A nanobody against an HPF/RaiA family protein from Solimonas

The target, a ribosome-associated protein of the HPF/RaiA family: MLQPLQMTFRNLEPSPALETRIRKFAERIDRFYGAIVGCRVVVDRQNGGASPQGLYRASVDLRLPGASIASTRSRGGQHAHEDPYVAVRNAFDAITRLLESHARRQRRPASRRIAAA

The starting binder, a nanobody: QVQLVESGGGVVQPGRSLRLSCAASGSISSFNLIGWYRQAPGKQRELVASINIFYDIINYADSVKGRFTISRDNSKNTMYLQMNSLKPEDTAVYYCYAELERRLSPGTYRIIDYWGQGTQVTVSS

Co-folded model of the target and the binder:
């Protein structure tokens, strides 16, 4: 990525393991797509009246050349979960699906670049 | 640990004014954002006004623009909400809010939300 990964943790103390997990997800997407300008990840701990232990929601925003996409535009990227690792995985799964859809709309003879792994 | 204490709520007639105050127990110089939210019965809590401390940028909800003014006094660790031309629709519990941002490492941030206990504002004939 051209810009460093940004991570923001709202209302929680992140573990080094969670930070490492997010970096690995971002690195994997960067390898597959190859044109990501920047990535911003937010992990937010929610206090709900019906859920006293709280739930976690994660979002991933990607800046692409001439475009941006956000995991929250996908149904899977909006779900809160009791486990922050699951919330992060769901957000990255959602952004991956949106990236694939974006690449398909931009389809070119060079689509083999995406599958270089 | 930051504590926020609101004061100045009450019952007033439509068209009157109130001034809310929020005192912070710690230094407000480290906050990235301070503001006021409100919650009417049966409704979700909504932003009323905020100040981004670093950029000194103020935002208002459309419903209060031109009527409400947010301000602060850093020497007293206090923020204010001047509410003019009050309407029955402004009836709500008003909450003082502060957001503490801490950089953990380059590109990695932690944000903590602090809330007051709320003060009732009632606008009725």
């Amino acid at each position: 990525m051209l810009q460093p990964l940004q991570m923001t943790f709202r209302n929680l103390e992140p573990s080094p393991a969670l930070e490492t997990r997010i970096r690995k997800f971002a690195e994997r997407i960067d390898r597959f797509y190859g044109a990501i300008v920047g990535c911003r990840v937010v992990v937010d701990r929610q206090n709900g009246g019906a859920s006293p232990q709280g739930l976690y929601r994660a979002s991933v925003d990607l800046r692409l050349p001439g475009a941006s996409i956000a995991s929250t535009r996908s149904r899977g990227g909006q779900h809160a979960h009791e486990d922050p690792y699951v919330a992060v995985r769901n957000a990255f799964d959602a952004i991956t699906r949106l990236l694939e859809s974006h690449a398909r709309r931009q389809r070119r003879p060079a689509s083999r670049r995406i599958a270089a792994a | 640990q930051v504590q926020l204490v609101e004061s100045g709520g009450g019952v007033v007639q439509p068209g009157r004014s109130l001034r809310l105050s929020c005192a912070a127990s710690g230094s407000i110089s480290s906050f990235n954002l301070i503001g006021w939210y409100r919650q009417a019965p049966g409704k979700q809590r909504e932003l009323v006004a905020s100040i981004n401390i670093f950029y000194d940028i103020i935002n208002y909800a459309d419903s209060v623009k031109g009527r409400f003014t947010i301000s602060r006094d850093n020497s007293k660790n206090t923020m204010y909400l001047q509410m003019n031309s009050l309407k029955p629709e402004d009836t709500a519990v008003y909450y003082c809010y502060a957001e503490l941002e801490r950089r953990l490492s380059p590109g990695t941030y932690r944000i903590i939300d602090y809330w007051g206990q709320g003060t009732q504002v009632t606008v009725s004939s």

The site is a strand near the target's N-terminus (Gln6 to Arg10), the following loop (Asn11 to Ser15), and the helix carrying Glu19 and Arg23. Numbering is sequential along each chain, not by an antibody scheme. All structures and outcomes here are computed predictions, not measurements.

The binder's CDR3 lies along that strand, with Gly107, Tyr109 and Ile111 making backbone hydrogen bonds to the target's Met7, Phe9 and Asn11. Its Glu99 and Asp113 form salt bridges with the target's Arg10. Each mutant is compared with its parent, the best design up to that point.

In the E99N, T108F mutant, predicted recognition of the target is poorer than in the parent. The binder's Glu99 had paired with the target's Arg10, and Thr108 had rested against Met7 and Phe9. The mutant cannot be placed reliably on the target, so lost charge and added bulk are only possible explanations.

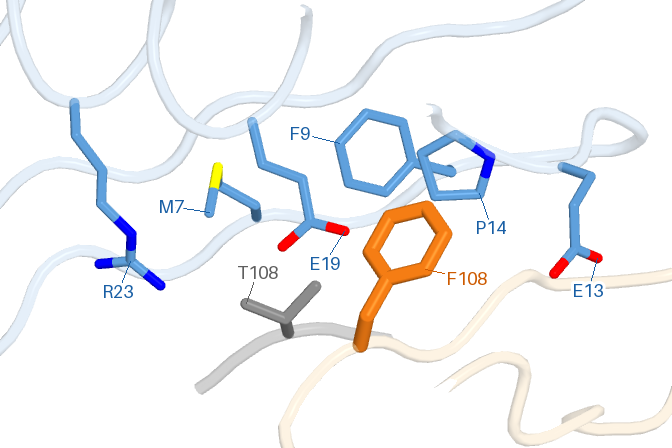
T108F overlaid on the parent's pose near the target's Met7 and Phe9, with the old side chain gray, the new one orange and target residues blue. Each close-up shows one of several predicted models, with close polar atoms joined by dashes; some don't hold up in repeat predictions, and the text doesn't count them.

Following T108V and Y109T, the complex shows greatly improved predicted binding. Val108 keeps the contact with the target's Phe9 but not Met7, while Thr109 keeps the backbone bonds and gives up tyrosine's packing against Thr8. Valine plausibly suits the nonpolar Phe9, and both new residues are β-branched, which favors an extended strand. This becomes the parent.

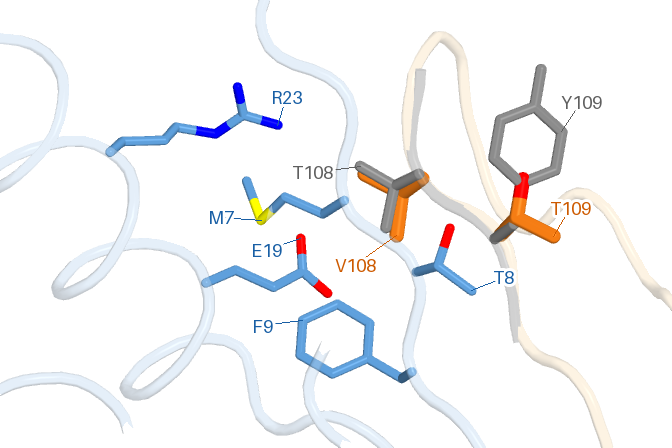
T108V and Y109T beside the target's Met7, Thr8 and Phe9.

With R110Y and I112T, the binder is predicted to hold the target more tightly. Arg110 had a salt bridge to the target's Glu13 and a hydrogen bond to the Leu12 backbone. Tyr110 instead lies against Phe9 and Pro14 and hydrogen-bonds to Glu19 and the Ser15 backbone. Position 112 only grazes Asn11 either way, so the tyrosine is the likelier contributor. Both edits carry forward.

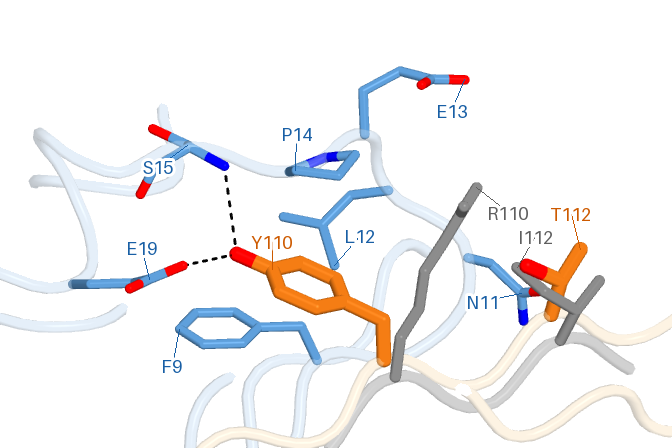
R110Y and I112T with the target's Phe9, Asn11, Pro14, Ser15 and Glu19.

Were the binder to take on R102Y, T109V and D113G, the expected result would be a loss of binding. Gly113 retains a backbone bond to the target's Asn11 but loses aspartate's other contacts there and its salt bridge to Arg10, a likely cost. Val109 preserves the strand pairing, and Tyr102 loses a marginal touch on Pro14. The binder's Tyr110 also trades its hydrogen bonds for packing on Leu12 and Glu13.

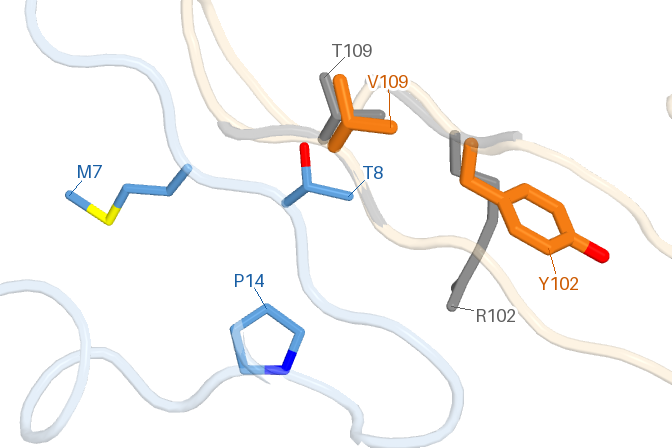
T109V and R102Y with the target's Met7, Thr8 and Pro14.

The Y110N, D113N mutant, modelled with the target, appears to be a weaker binder. Asn110 bonds to the backbone of the target's Phe9 and Leu12 but lacks the ring's packing, and neutral Asn113 cannot form the Arg10 salt bridge. The binder's Val108 also loses a contact it has in the parent with Glu19. A new salt bridge from its Arg102 to Glu13 apparently does not compensate.

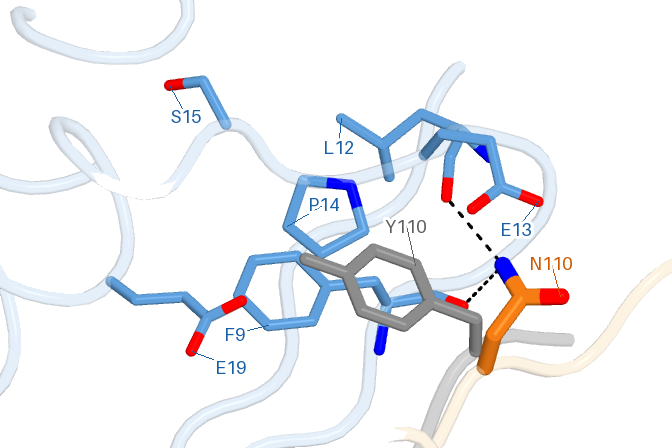
Y110N among the target's Phe9, Leu12, Pro14 and Glu19.

With E99W and T109D, interaction with the target is predicted to be disfavored. Trp99 finds no lasting contact to replace the salt bridge with the target's Arg10. Asp109 keeps the backbone bonds, although aspartate is generally a poor strand former, so either edit could be responsible.

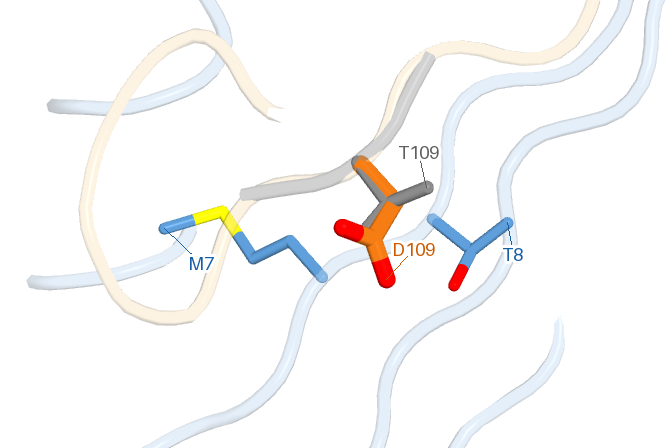
T109D opposite the target's Met7 and Thr8.

In the T109Y, Y110R mutant, predicted recognition is far poorer than in the parent. Both starting residues return, and with them packing on the target's Thr8 and the salt bridge to Glu13. Gone are Tyr110's packing and hydrogen bonds, and Val108's contact with Glu19. Since Val108 is still present, it evidently cannot sustain the earlier gains alone.

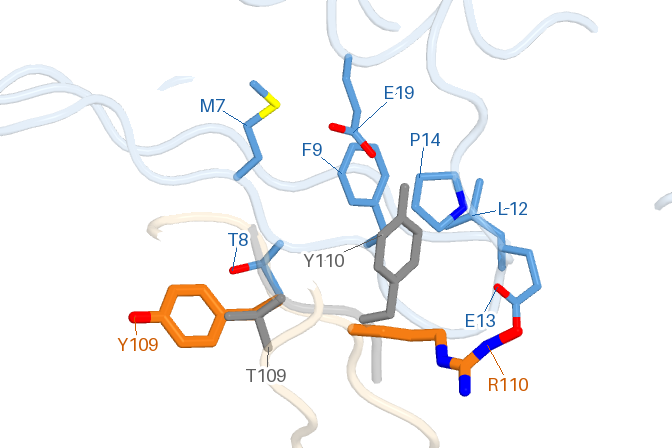
Y110R and T109Y with the target's Thr8, Phe9, Glu13 and Glu19.

Following Y110W and D113E, predicted binding is essentially unchanged. Glu113 reproduces aspartate's contacts with the target's Arg10 and Asn11, suggesting that charge matters more than length here. Trp110 lacks tyrosine's hydrogen bonds but lies along Leu12, Glu13 and Pro14, while the binder's Val108 and Thr109 pick up packing on Pro14 and Thr8 respectively. The parent stays.

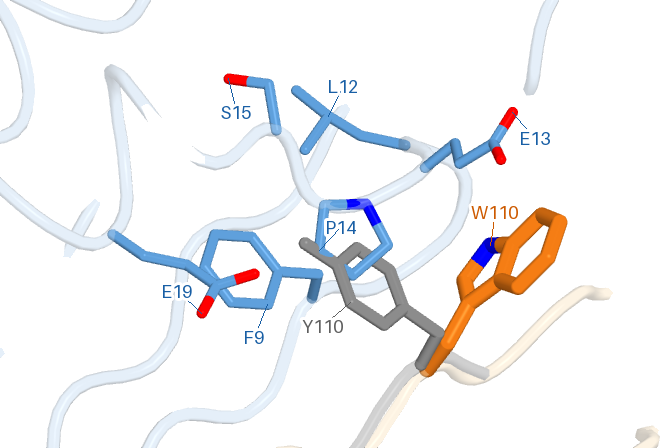
Y110W beside the target's Leu12, Glu13 and Pro14.

With N52K, F54K and I57A, the binder is predicted to bind more tightly. These CDR2 positions make no persistent contact with the target before or after, so the contacts do not explain the gain. The edits add positive charge and remove hydrophobic side chains, but any effect would presumably be indirect. All three enter the new parent.

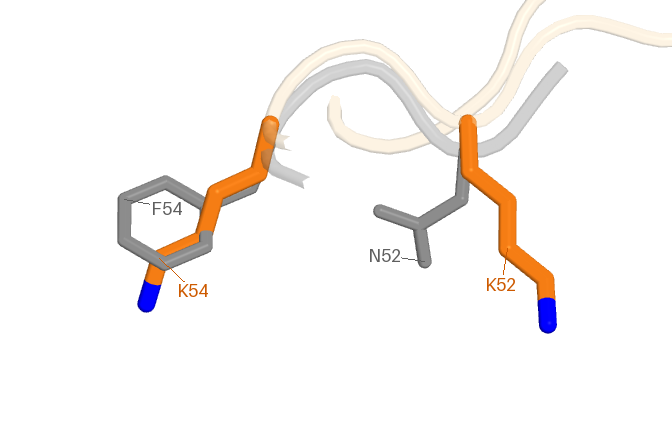
N52K and F54K, with no target residue near enough to draw.

Were the binder to adopt T109Q, Y110T and I111V, little change in binding would be expected. Thr110 only skims the target's Phe9, Leu12 and Pro14, and Val111 keeps its backbone bonds and Arg10 packing but no longer reaches Thr8. Gln109 adds packing and a hydrogen bond to Thr8, perhaps offsetting those losses. An aromatic at 110 therefore seems dispensable in this combination. The parent is retained.

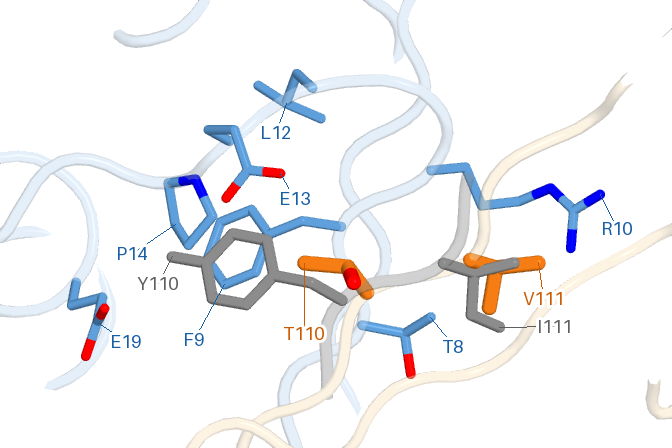
I111V and Y110T with the target's Thr8, Phe9, Arg10 and Pro14.

Modelled in the complex, the T109R, T112N mutant looks like a weaker binder. Arg109 keeps the strand pairing and adds a hydrogen bond to the target's Thr8, while Asn112 just brushes Asn11 and Leu12. No lost contact accounts for the decline, though a bond to Thr8 clearly does not guarantee a gain.

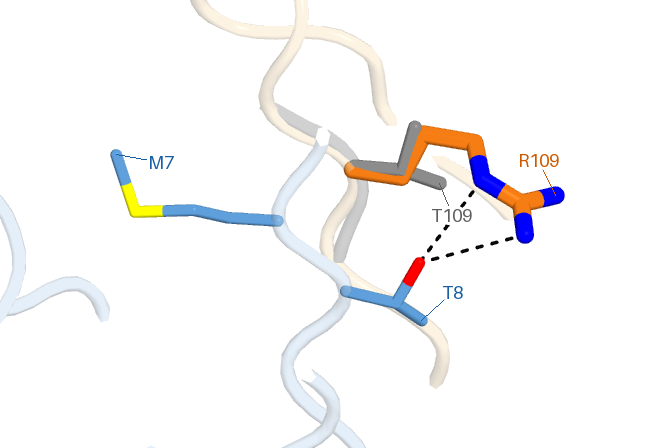
T109R next to the target's Met7 and Thr8.

With P106S, G107L and T109S, the interaction is predicted to be less favorable. Ser106 loses proline's faint contact with the target's Arg23. Leu107 and Ser109 keep their backbone bonds, and the leucine reaches Pro4, but the binder's Leu104 leaves Pro14. Replacing a proline and an adjacent glycine may alter how CDR3 turns.

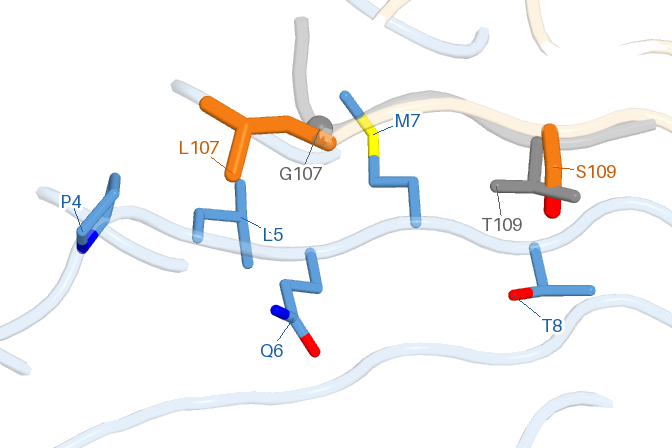
G107L and T109S along the target's Pro4 to Thr8.

In the G107Q, V108E mutant, predicted recognition is much poorer than in the parent. Gln107 adds packing on the target's Pro4 and Gln6. Glu108 gains Met7 packing and a salt bridge with Arg23, but abandons Phe9 and puts a negative charge beside Glu19, which is probably repulsive. The pose shifts, and the binder loses both Leu104's contact with Pro14 and Tyr110's bond to Ser15.

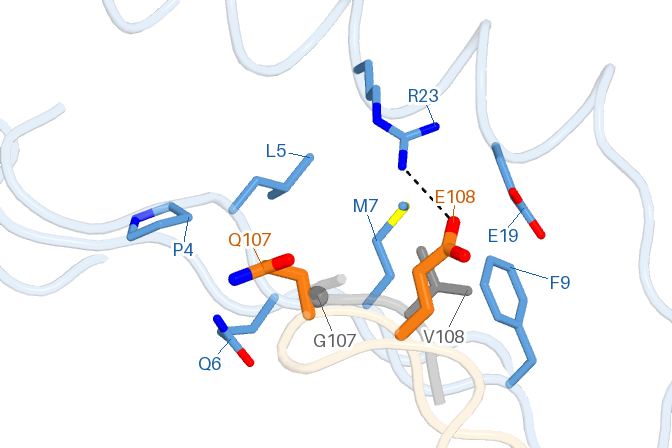
V108E and G107Q with the target's Pro4, Gln6, Phe9, Glu19 and Arg23.

Following Y97W and I111P, the complex shows impaired predicted binding. The binder's Tyr97, initially hydrogen-bonded to the target's Arg10, only grazes it in the parent, and Trp97 makes no stable contact. Pro111 still packs against Thr8 and Arg10, but has no amide hydrogen and loses the backbone bond to Phe9. That gap in the pairing is a likely cost, and Tyr110's bond to Ser15 goes too.

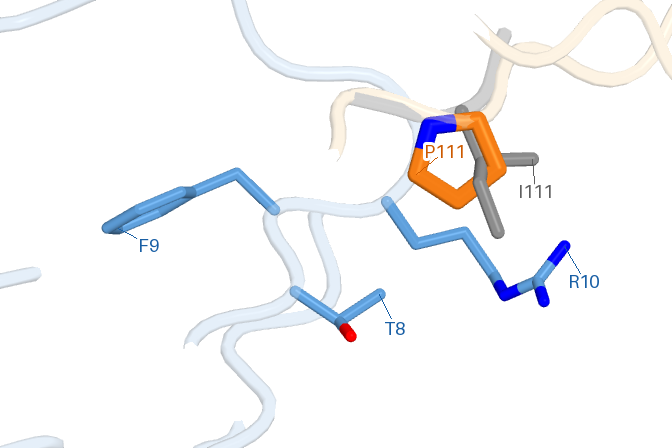
I111P opposite the target's Thr8, Phe9 and Arg10.

With E99Y and P106T, the binder is predicted to hold the target far more loosely. Tyr99 makes only glancing contact with the target's Arg10 in place of a salt bridge, while Thr106 skims Arg23 as proline did. The Leu104 contact with Pro14 and the Tyr110 bond to Ser15 also disappear. The missing charge is a plausible cause, though losing the proline may reshape the loop as well.

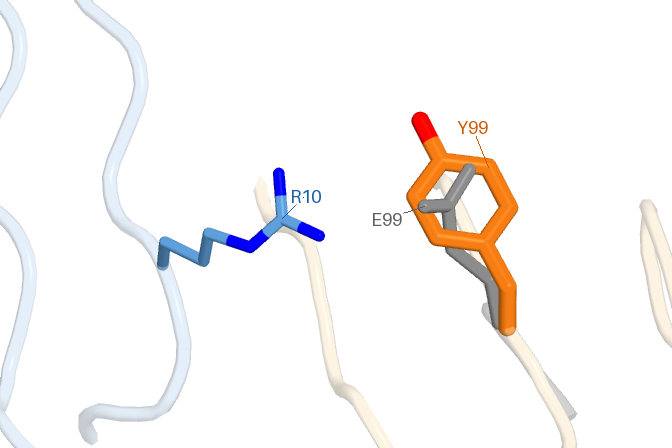
E99Y beside the target's Arg10.

The best design overall carries N52K, F54K, I57A, T108V, Y109T, R110Y and I112T. It is predicted to bind far better than the start, with a confidently modelled interface.

Its sequence: QVQLVESGGGVVQPGRSLRLSCAASGSISSFNLIGWYRQAPGKQRELVASIKIKYDAINYADSVKGRFTISRDNSKNTMYLQMNSLKPEDTAVYYCYAELERRLSPGVTYITDYWGQGTQVTVSS

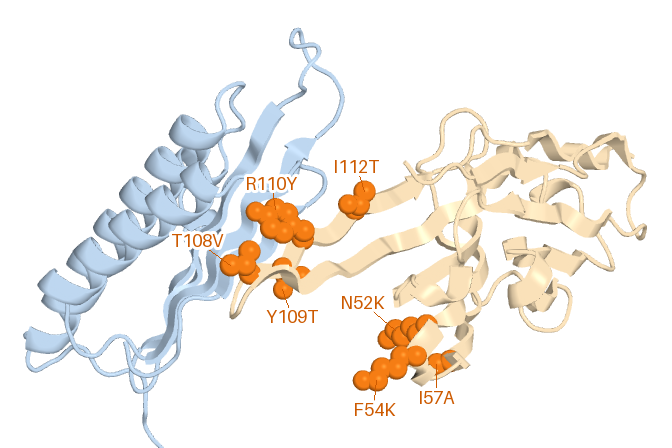
The final complex, with the target pale blue, the binder pale orange and side chains that differ from the start as orange spheres.

For this target, the predictions favor a CDR3 that pairs with the exposed strand, through backbone bonds from binder positions 107, 109 and 111 to Met7, Phe9 and Asn11. They favor acidic side chains around the target's Arg10: glutamate at 99, and aspartate or perhaps glutamate at 113. Every mutant lacking either charge fares worse, although each carries other edits too.

Along the strand, the preferred residues are a small nonpolar valine at 108 against the target's Phe9, threonine at 109, and isoleucine at 111 over Thr8 and Arg10. Tyrosine at 110 combines packing on Phe9 and Pro14 with hydrogen bonds to Ser15 and Glu19, though tryptophan and threonine each hold level in particular combinations. The binder's Leu104 adds packing on Pro14, and the CDR2 edits are favored for reasons the interface does not reveal. The predictions argue against an acid at 108 beside Glu19, proline at 111, restoring Tyr109 with Arg110, and replacing Pro106 or Gly107.